User: The target is a cupin domain-containing protein from Burkholderia.

Target sequence: MNGKIVTGSIHHANNFKPLTVEEGGWQTLKGNPATQVHDFVNNGTMWCALSTWEACAIRETINNYSSIQVLEGDLTITHGDEVIELTAGGLAFFTPGMEVVFEVKTHMREVFTVFGEFNA

Starting nanobody, numbered sequentially along the chain: QVQLVESGGGVVQPGRSLRLSCAASGSLARMSIVGWYRQAPGKQRELVASIDSSGLFINYADSVKGRFTISRDNSKNTMYLQMNSLKPEDTAVYYCYAVRLVPGGIVGARVYKYWGQGTQVTVSS

Structure prediction before any mutation:
């Protein structure tokens, strides 16, 4: 239903779905990456969700216009020569084609949004 | 690994109805988007209808709006396409499909797509 307002809360605590590195296919650099995810919107164009991560490092190719906001913990982002460190309240925005290393030193909770054409 | 199997296709006269079903061998509830594509001879596959996991976001191709209705029943791992007021231009092989979005890492998306084998729908007098 286009044109409906969908709401959620960054404090939401239920109905998270776990994924392992085997299910995610992530390029692991450190630790044993695993996440739990709770979707707010996933409608074929926009995916907005909460996720949590334990300590790990992964390499990721960004294929979509995307954003994150760190809600708890820490996130280090390396892109080329840039190293960016975020804690609670930190925002980052990504464009397609970026190669990025992410490191979570302790734990991290985030809200992310990804745009794409996932139907086709 | 998810397998999708369509049923309910056939030959019908214009103006009649058909109901397509798609049974999933894995959990349909974990799919972000499910739906139907069709392919007529000599043409590329086109989206017919899709529905997200919440049921709030439903899309139809303009050519089928008001005539076709998509639904999903996650408890039965089955989705449906009710096709009313069928026209000759609806003649095609109909494929059910499912999309699972998985985090590509911290921020991105990795997309897994699953397709059925197709069921023929023919609308002719």
């Amino acid at each position: 239903m286009n044109g409906k307002i969908v709401t959620g809360s960054i404090h939401h605590a239920n109905n998270f779905k776990p994924l392992t590195v085997e299910e995610g296919g992530w390029q692991t650099l450190k630790g044993n990456p695993a996440t739990q995810v709770h979707d707010f919107v996933n409608n074929g164009t926009m995916w907005c969700a909460l996720s949590t991560w334990e300590a790990c490092a992964i390499r990721e190719t960004i294929n979509n216009y995307s954003s994150i906001q760190v809600l708890e913990g820490d996130l280090t982002i390396t892109h080329g020569d840039e190293v960016i460190e975020l804690t609670a309240g930190g925002l980052a925005f990504f464009t397609p084609g970026m190669e990025v290393v992410f490191e979570v030193k302790t734990h991290m909770r985030e809200v992310f949004t990804v745009f794409g054409e996932f139907n086709a | 690994q998810v397998q999708l199997v369509e049923s309910g296709g056939g030959v019908v006269q214009p103006g009649r109805s058909l109901r397509l079903s798609c049974a999933a061998s894995g959990s349909l509830a974990r799919m972000s988007i499910v739906g139907w594509y069709r392919q007529a001879p000599g043409k590329q596959r086109e989206l017919v209808a899709s529905i997200d996991s919440s049921g709030l976001f439903i899309n139809y191709a303009d050519s089928v709006k008001g005539r076709f209705t998509i639904s999903r029943d996650n408890s039965k791992n089955t989705m449906y396409l009710q096709m009313n007021s069928l026209k000759p231009e609806d003649t095609a092989v109909y494929y059910c499909y499912a999309v699972r979005l998985v985090p590509g890492g911290i921020v991105g998306a990795r997309v897994y797509k699953y397709w059925g084998q197709g069921t023929q729908v023919t609308v002719s007098s």

Reply: The structures and the effect of each mutation are inferred from computational predictions, not measured.

User: What does F57Y do in the nanobody's CDR2?

Reply: Phe57 lies against the target's Val6, Val41 and Asn43. The predicted effect is neutral, so the starting design remains the template. Tyr57 keeps only Asn43, suggesting that an aromatic ring is tolerated here even without the valine contacts.

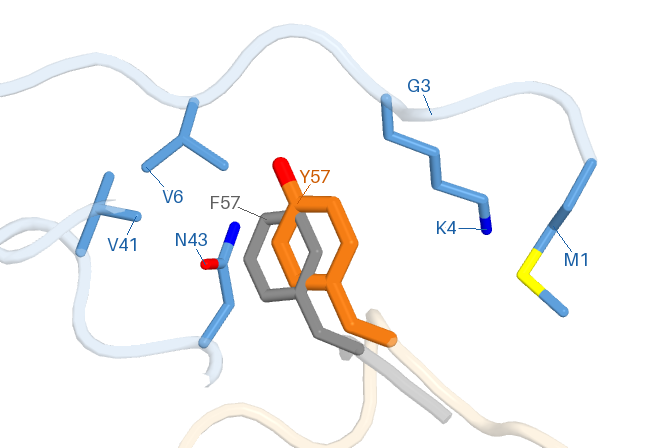
F57Y near target Val6, Val41 and Asn43, with the old side chain gray, the new one orange and target residues blue. Here and below, any dashes link polar atoms that lie close in one sampled model; the description keeps to bonds found in a majority of the models.

User: What about D52Q/I58V/L101I?

Reply: In CDR2, Asp52 grazes the target's Asn42 and Asn43, and Ile58 its Met1. Leu101 in CDR3 rests on target Trp47 and Phe118. Together the mutations have a negative predicted effect and are dropped.

Gln52 hydrogen-bonds to the Asn42 backbone, Val58 has no steady contact, and Ile101 keeps both aromatic partners. CDR3 trades its backbone bond with target Trp26 from Pro103 to Gly104 and loses Gly105's bond to target Glu60. The loop may sit less well, but no single mutation can be blamed.

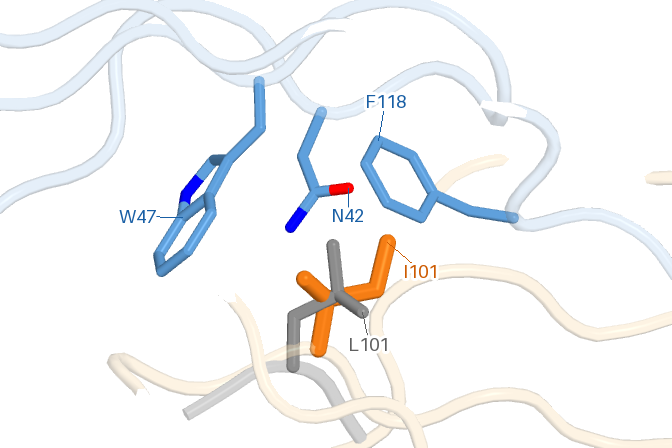
L101I beside target Asn42, Trp47 and Phe118.

User: And V99M/R110K/K113R, all in CDR3?

Reply: Val99 brushes the target's Phe118, Lys113 brushes Phe118 and Ala120, and Arg110 hydrogen-bonds to the backbone of target Gly24 and Gly25. The predicted effect is positive, making this the template.

Met99 packs against Phe118, Arg113 bonds to that residue's backbone and rests on Ala120, and Lys110 keeps the glycine bonds. Longer side chains probably hold the target's C-terminal tail better, though the credit belongs to the set.

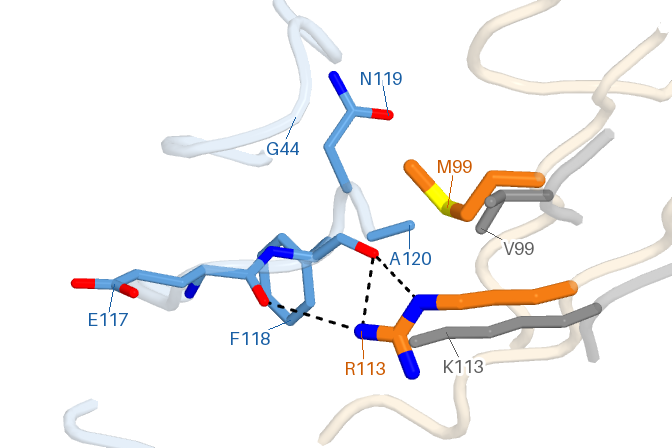
V99M and K113R by target Phe118, Asn119 and Ala120.

User: How does V107Y fare?

Reply: Val107 in CDR3 nestles among the target's Ile68, Phe94 and Phe102, with a backbone hydrogen bond to Glu60. The predicted effect is strongly negative, and valine stays. The model cannot place this design with confidence. Tyrosine is probably too large, and its hydroxyl too polar, for this hydrophobic pocket.

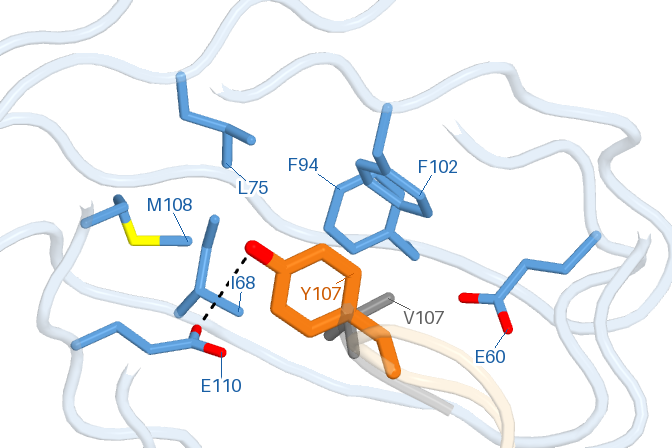
V107Y among target Glu60, Ile68, Phe94 and Phe102.

User: What happens with I33L in CDR1?

Reply: Ile33 sits on the target's Asn43 and Gly44. The swap has a negative predicted effect, leaving the template unchanged. Leu33 loses both and only skims target Asn119. Since the two residues are the same size, isoleucine's branch next to the backbone may be what matters.

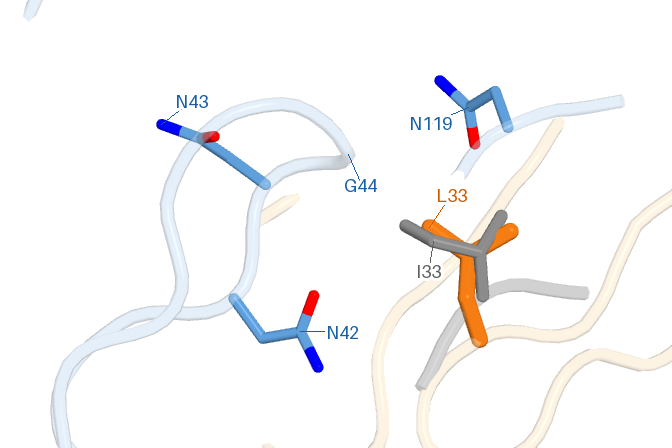
I33L near target Asn42, Asn43, Gly44 and Asn119.

User: What does A109P do?

Reply: Ala109 in CDR3 contacts the target's Trp47 and Phe118. Here the predicted effect is positive, and Pro109 joins the template.

Proline keeps both partners, while the nanobody's Pro103 gains target Leu19 and Thr35. Gly105 loses its bond to Glu60, and Lys110 its bonds to the target's glycines. Proline suits aromatic surfaces and restricts the backbone, so it may steady the loop in a favorable shape.

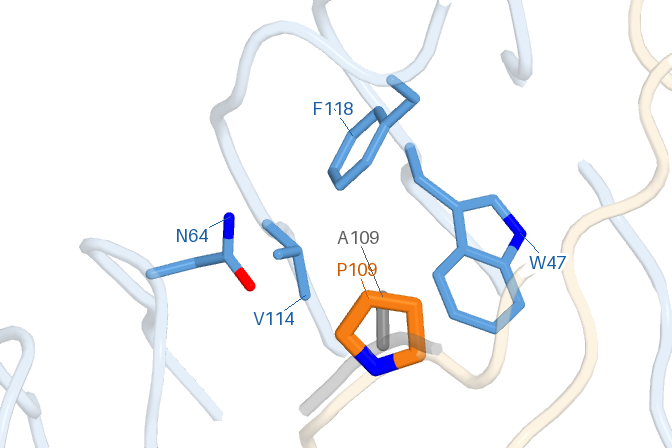
A109P beside target Trp47 and Phe118.

User: What if M99V/P109A/R113K restores those starting residues?

Reply: Met99 packs against target Phe118, Pro109 against Trp47 and Phe118, and Arg113 holds the Phe118 backbone and Ala120. The predicted effect is negative, so all three are retained.

Ala109 keeps its partners, but Val99 and Lys113 only graze the tail, and Pro103 leaves Leu19 and Thr35. This design differs from the start only by R110K, which suggests that lysine alone does not account for the gains.

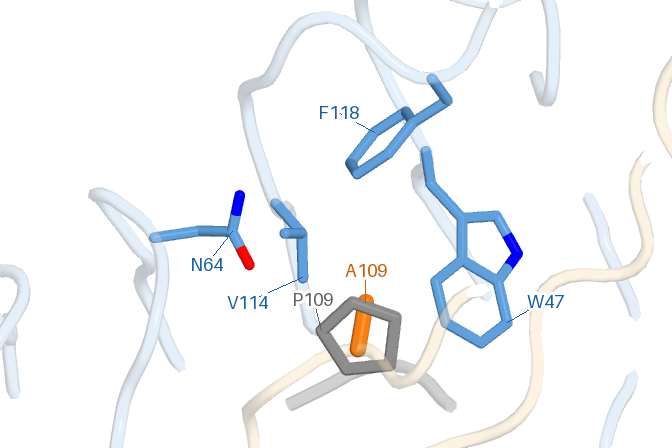
P109A with target Trp47, Asn64, Val114 and Phe118.

User: And G105R?

Reply: Gly105 in CDR3 lightly touches the target's Trp26, Trp53, Ile58 and Glu60. The predicted effect is sharply negative, and the mutation is discarded. No reliable binding arrangement emerges. There may be no room for arginine, or the loop may need a backbone bend that glycine makes easily.

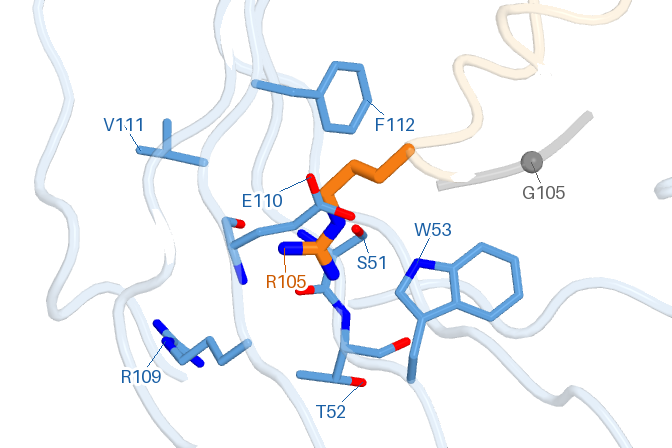
G105R laid onto the template's pose, near target Ser51, Trp53, Glu110 and Phe112.

User: What about I106W next door?

Reply: Ile106 fills a pocket lined by the target's Trp53, Ile58, Leu75, Phe102 and Met108, and its backbone bonds to Glu60. Tryptophan has a large negative predicted effect and is not kept. The design's placement becomes uncertain, probably because the double ring overfills the pocket.

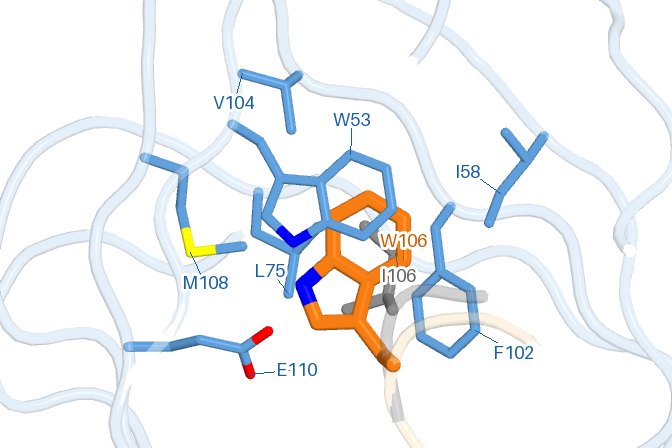
I106W among target Trp53, Ile58, Leu75, Phe102 and Met108.

User: And I106P?

Reply: This replaces the same pocket-filling isoleucine. The predicted effect is neutral, and the template keeps Ile106.

Pro106 still meets target Trp53, Phe102 and Met108, but loses Ile58, Leu75 and the Glu60 bond. The nanobody's Pro103 gains Trp53, while Val107 loses Ile68. The pocket seems to accept a smaller nonpolar residue, with rigidity perhaps offsetting the lost contacts.

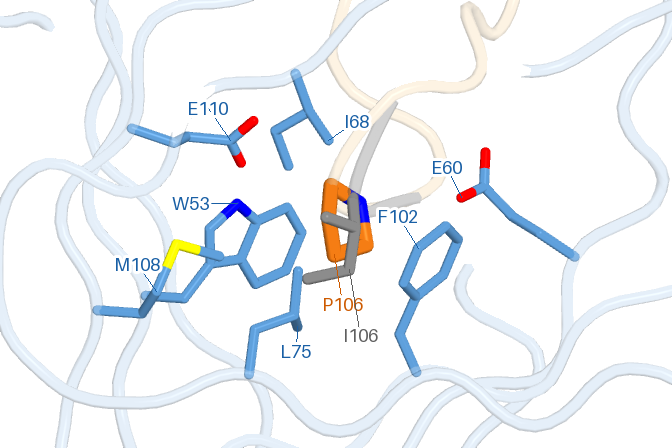
I106P among target Trp53, Glu60, Phe102 and Met108.

User: What does D52S do?

Reply: Asp52 makes only glancing contact with the target's Asn42 and Asn43. The predicted effect is strongly negative, so aspartate stays. The complex has no dependable predicted arrangement, which such light contacts do not explain. Aspartate might support CDR2's own shape, an idea consistent with the earlier Gln52 design but not established by it.

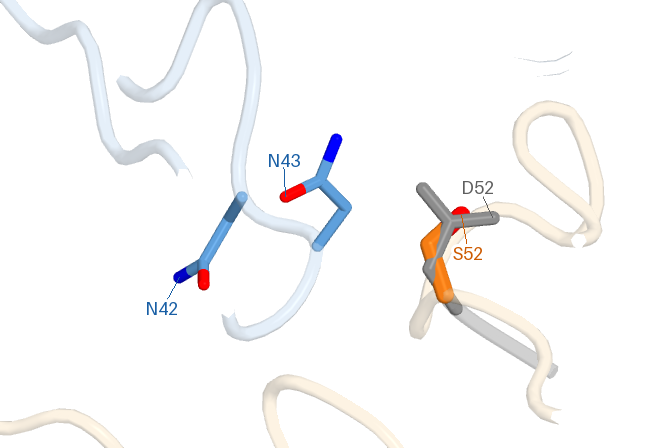
D52S beside target Asn42 and Asn43.

User: How about I33V?

Reply: In the current template, Ile33 rests on target Asn43. Valine's predicted effect is positive, and this design becomes the template. Val33 keeps that contact, and the nanobody's Tyr97 gains a hydrogen bond to target Asn119. Unlike leucine, valine preserves the branch next to the backbone, and its smaller size may let the target's tail settle closer.

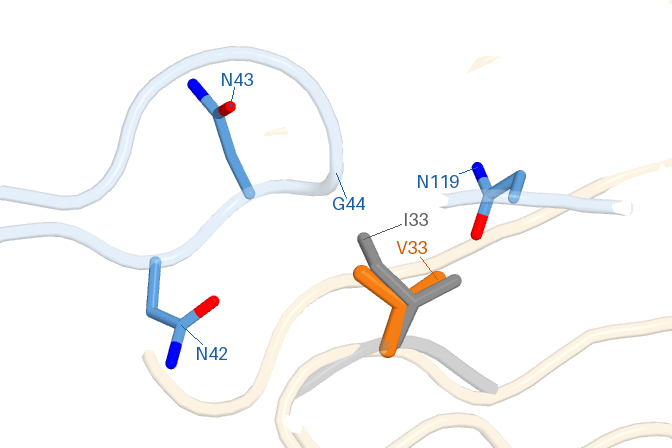
I33V near target Asn42, Asn43, Gly44 and Asn119.

User: What does G105R do on this template?

Reply: Gly105 still skims the target's Trp26, Trp53, Ile58 and Glu60. Again the predicted effect is strongly negative, and glycine remains. The nanobody cannot be confidently positioned, so the likely problem of space or backbone shape persists with Val33.

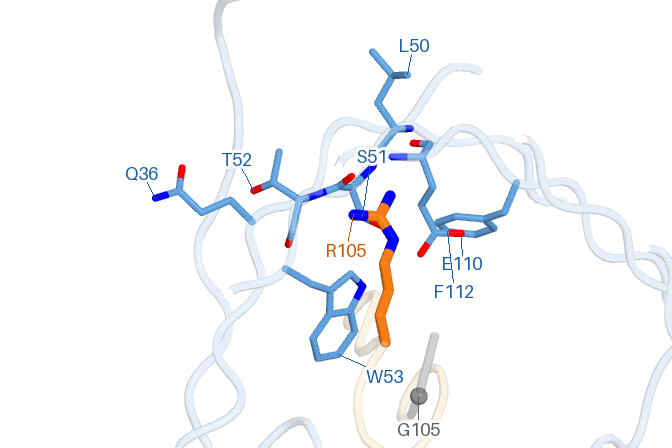
G105R laid onto the template's pose, near target Gln36, Leu50, Trp53 and Phe112.

User: And F57L?

Reply: Phe57 covers the target's Val6, Val41 and Asn43. A large negative predicted effect rules leucine out.

Leu57 retains only Asn43. Elsewhere the nanobody gains contacts with target Asn2 and Val114, but Leu101 leaves Asn42, Pro103 loses its bond to Trp26, and Tyr112 leaves Glu23. Tyrosine also lost the valines, at no apparent cost, so the flat aromatic ring may matter more than those particular contacts.

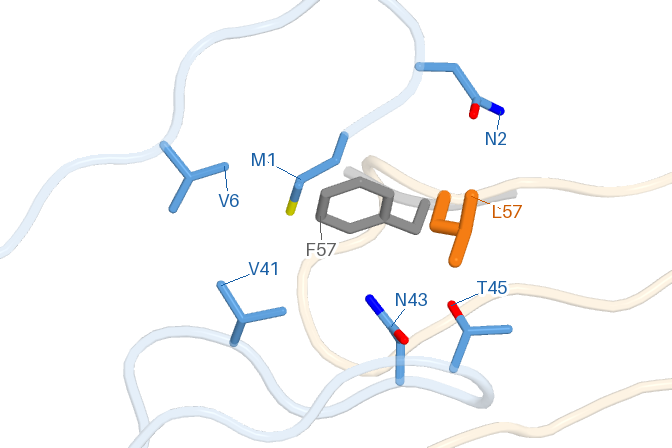
F57L near target Asn2, Val6, Val41 and Asn43.

User: What about P109A by itself?

Reply: Pro109 lies against target Trp47 and Phe118. The predicted effect is negative, so proline is kept.

Ala109 has the same partners, and the nanobody's bonds to target Glu60 (from Gly105) and Gly24 return. However, Tyr97 loses its bond to Asn119, Arg100 its salt bridge with Glu23, and Leu101 its contact with Asn42. Proline's benefit therefore seems to come from positioning the whole loop.

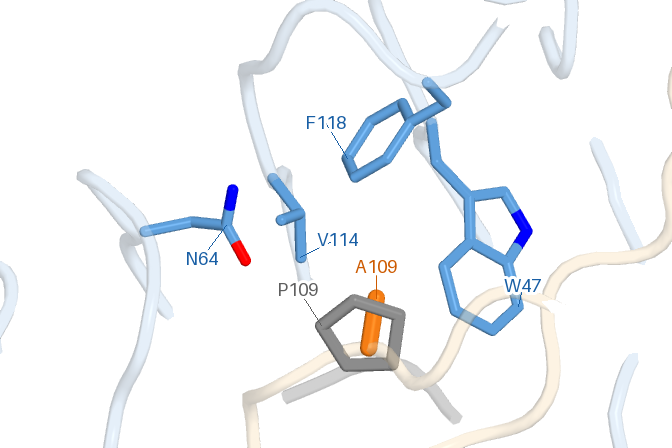
P109A beside target Trp47, Val114 and Phe118.

User: Which design is best overall?

Reply: The template carrying I33V/V99M/A109P/R110K/K113R, whose predicted interface is confident and far better than the starting one.

Its sequence: QVQLVESGGGVVQPGRSLRLSCAASGSLARMSVVGWYRQAPGKQRELVASIDSSGLFINYADSVKGRFTISRDNSKNTMYLQMNSLKPEDTAVYYCYAMRLVPGGIVGPKVYRYWGQGTQVTVSS

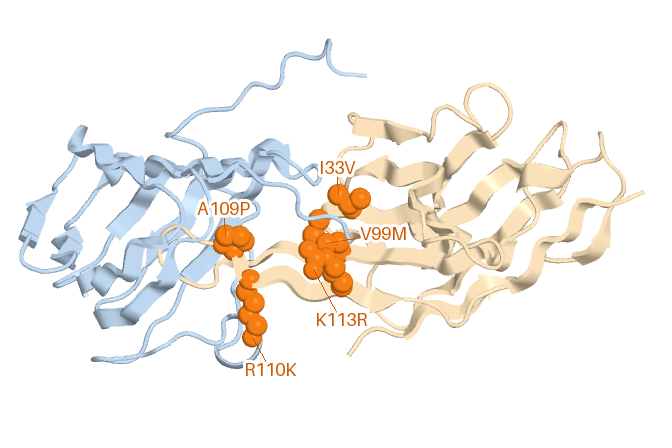
The final complex, with the target pale blue, the nanobody pale orange and side chains that differ from the start as orange spheres.

User: What does this target want from a binder?

Reply: The predictions favor a CDR3 that puts compact nonpolar residues, Ile106 and Val107, into the pocket around target Trp53, Phe94 and Phe102, with backbone bonds to Glu60. Proline is tolerated at 106. Glycine at 105 and proline at 109 appear to shape the loop, while Leu101 and Pro109 cover target Trp47 and Phe118. Met99 and Arg113, favored as part of a set, hold the target's tail alongside Tyr97.

Near target Asn42 and Asn43, the predictions favor a small beta-branched residue at nanobody position 33, aspartate at 52 and an aromatic ring at 57. They argue against bulky aromatics at 106 or 107, arginine at 105, serine at 52, and leucine at 33 or 57.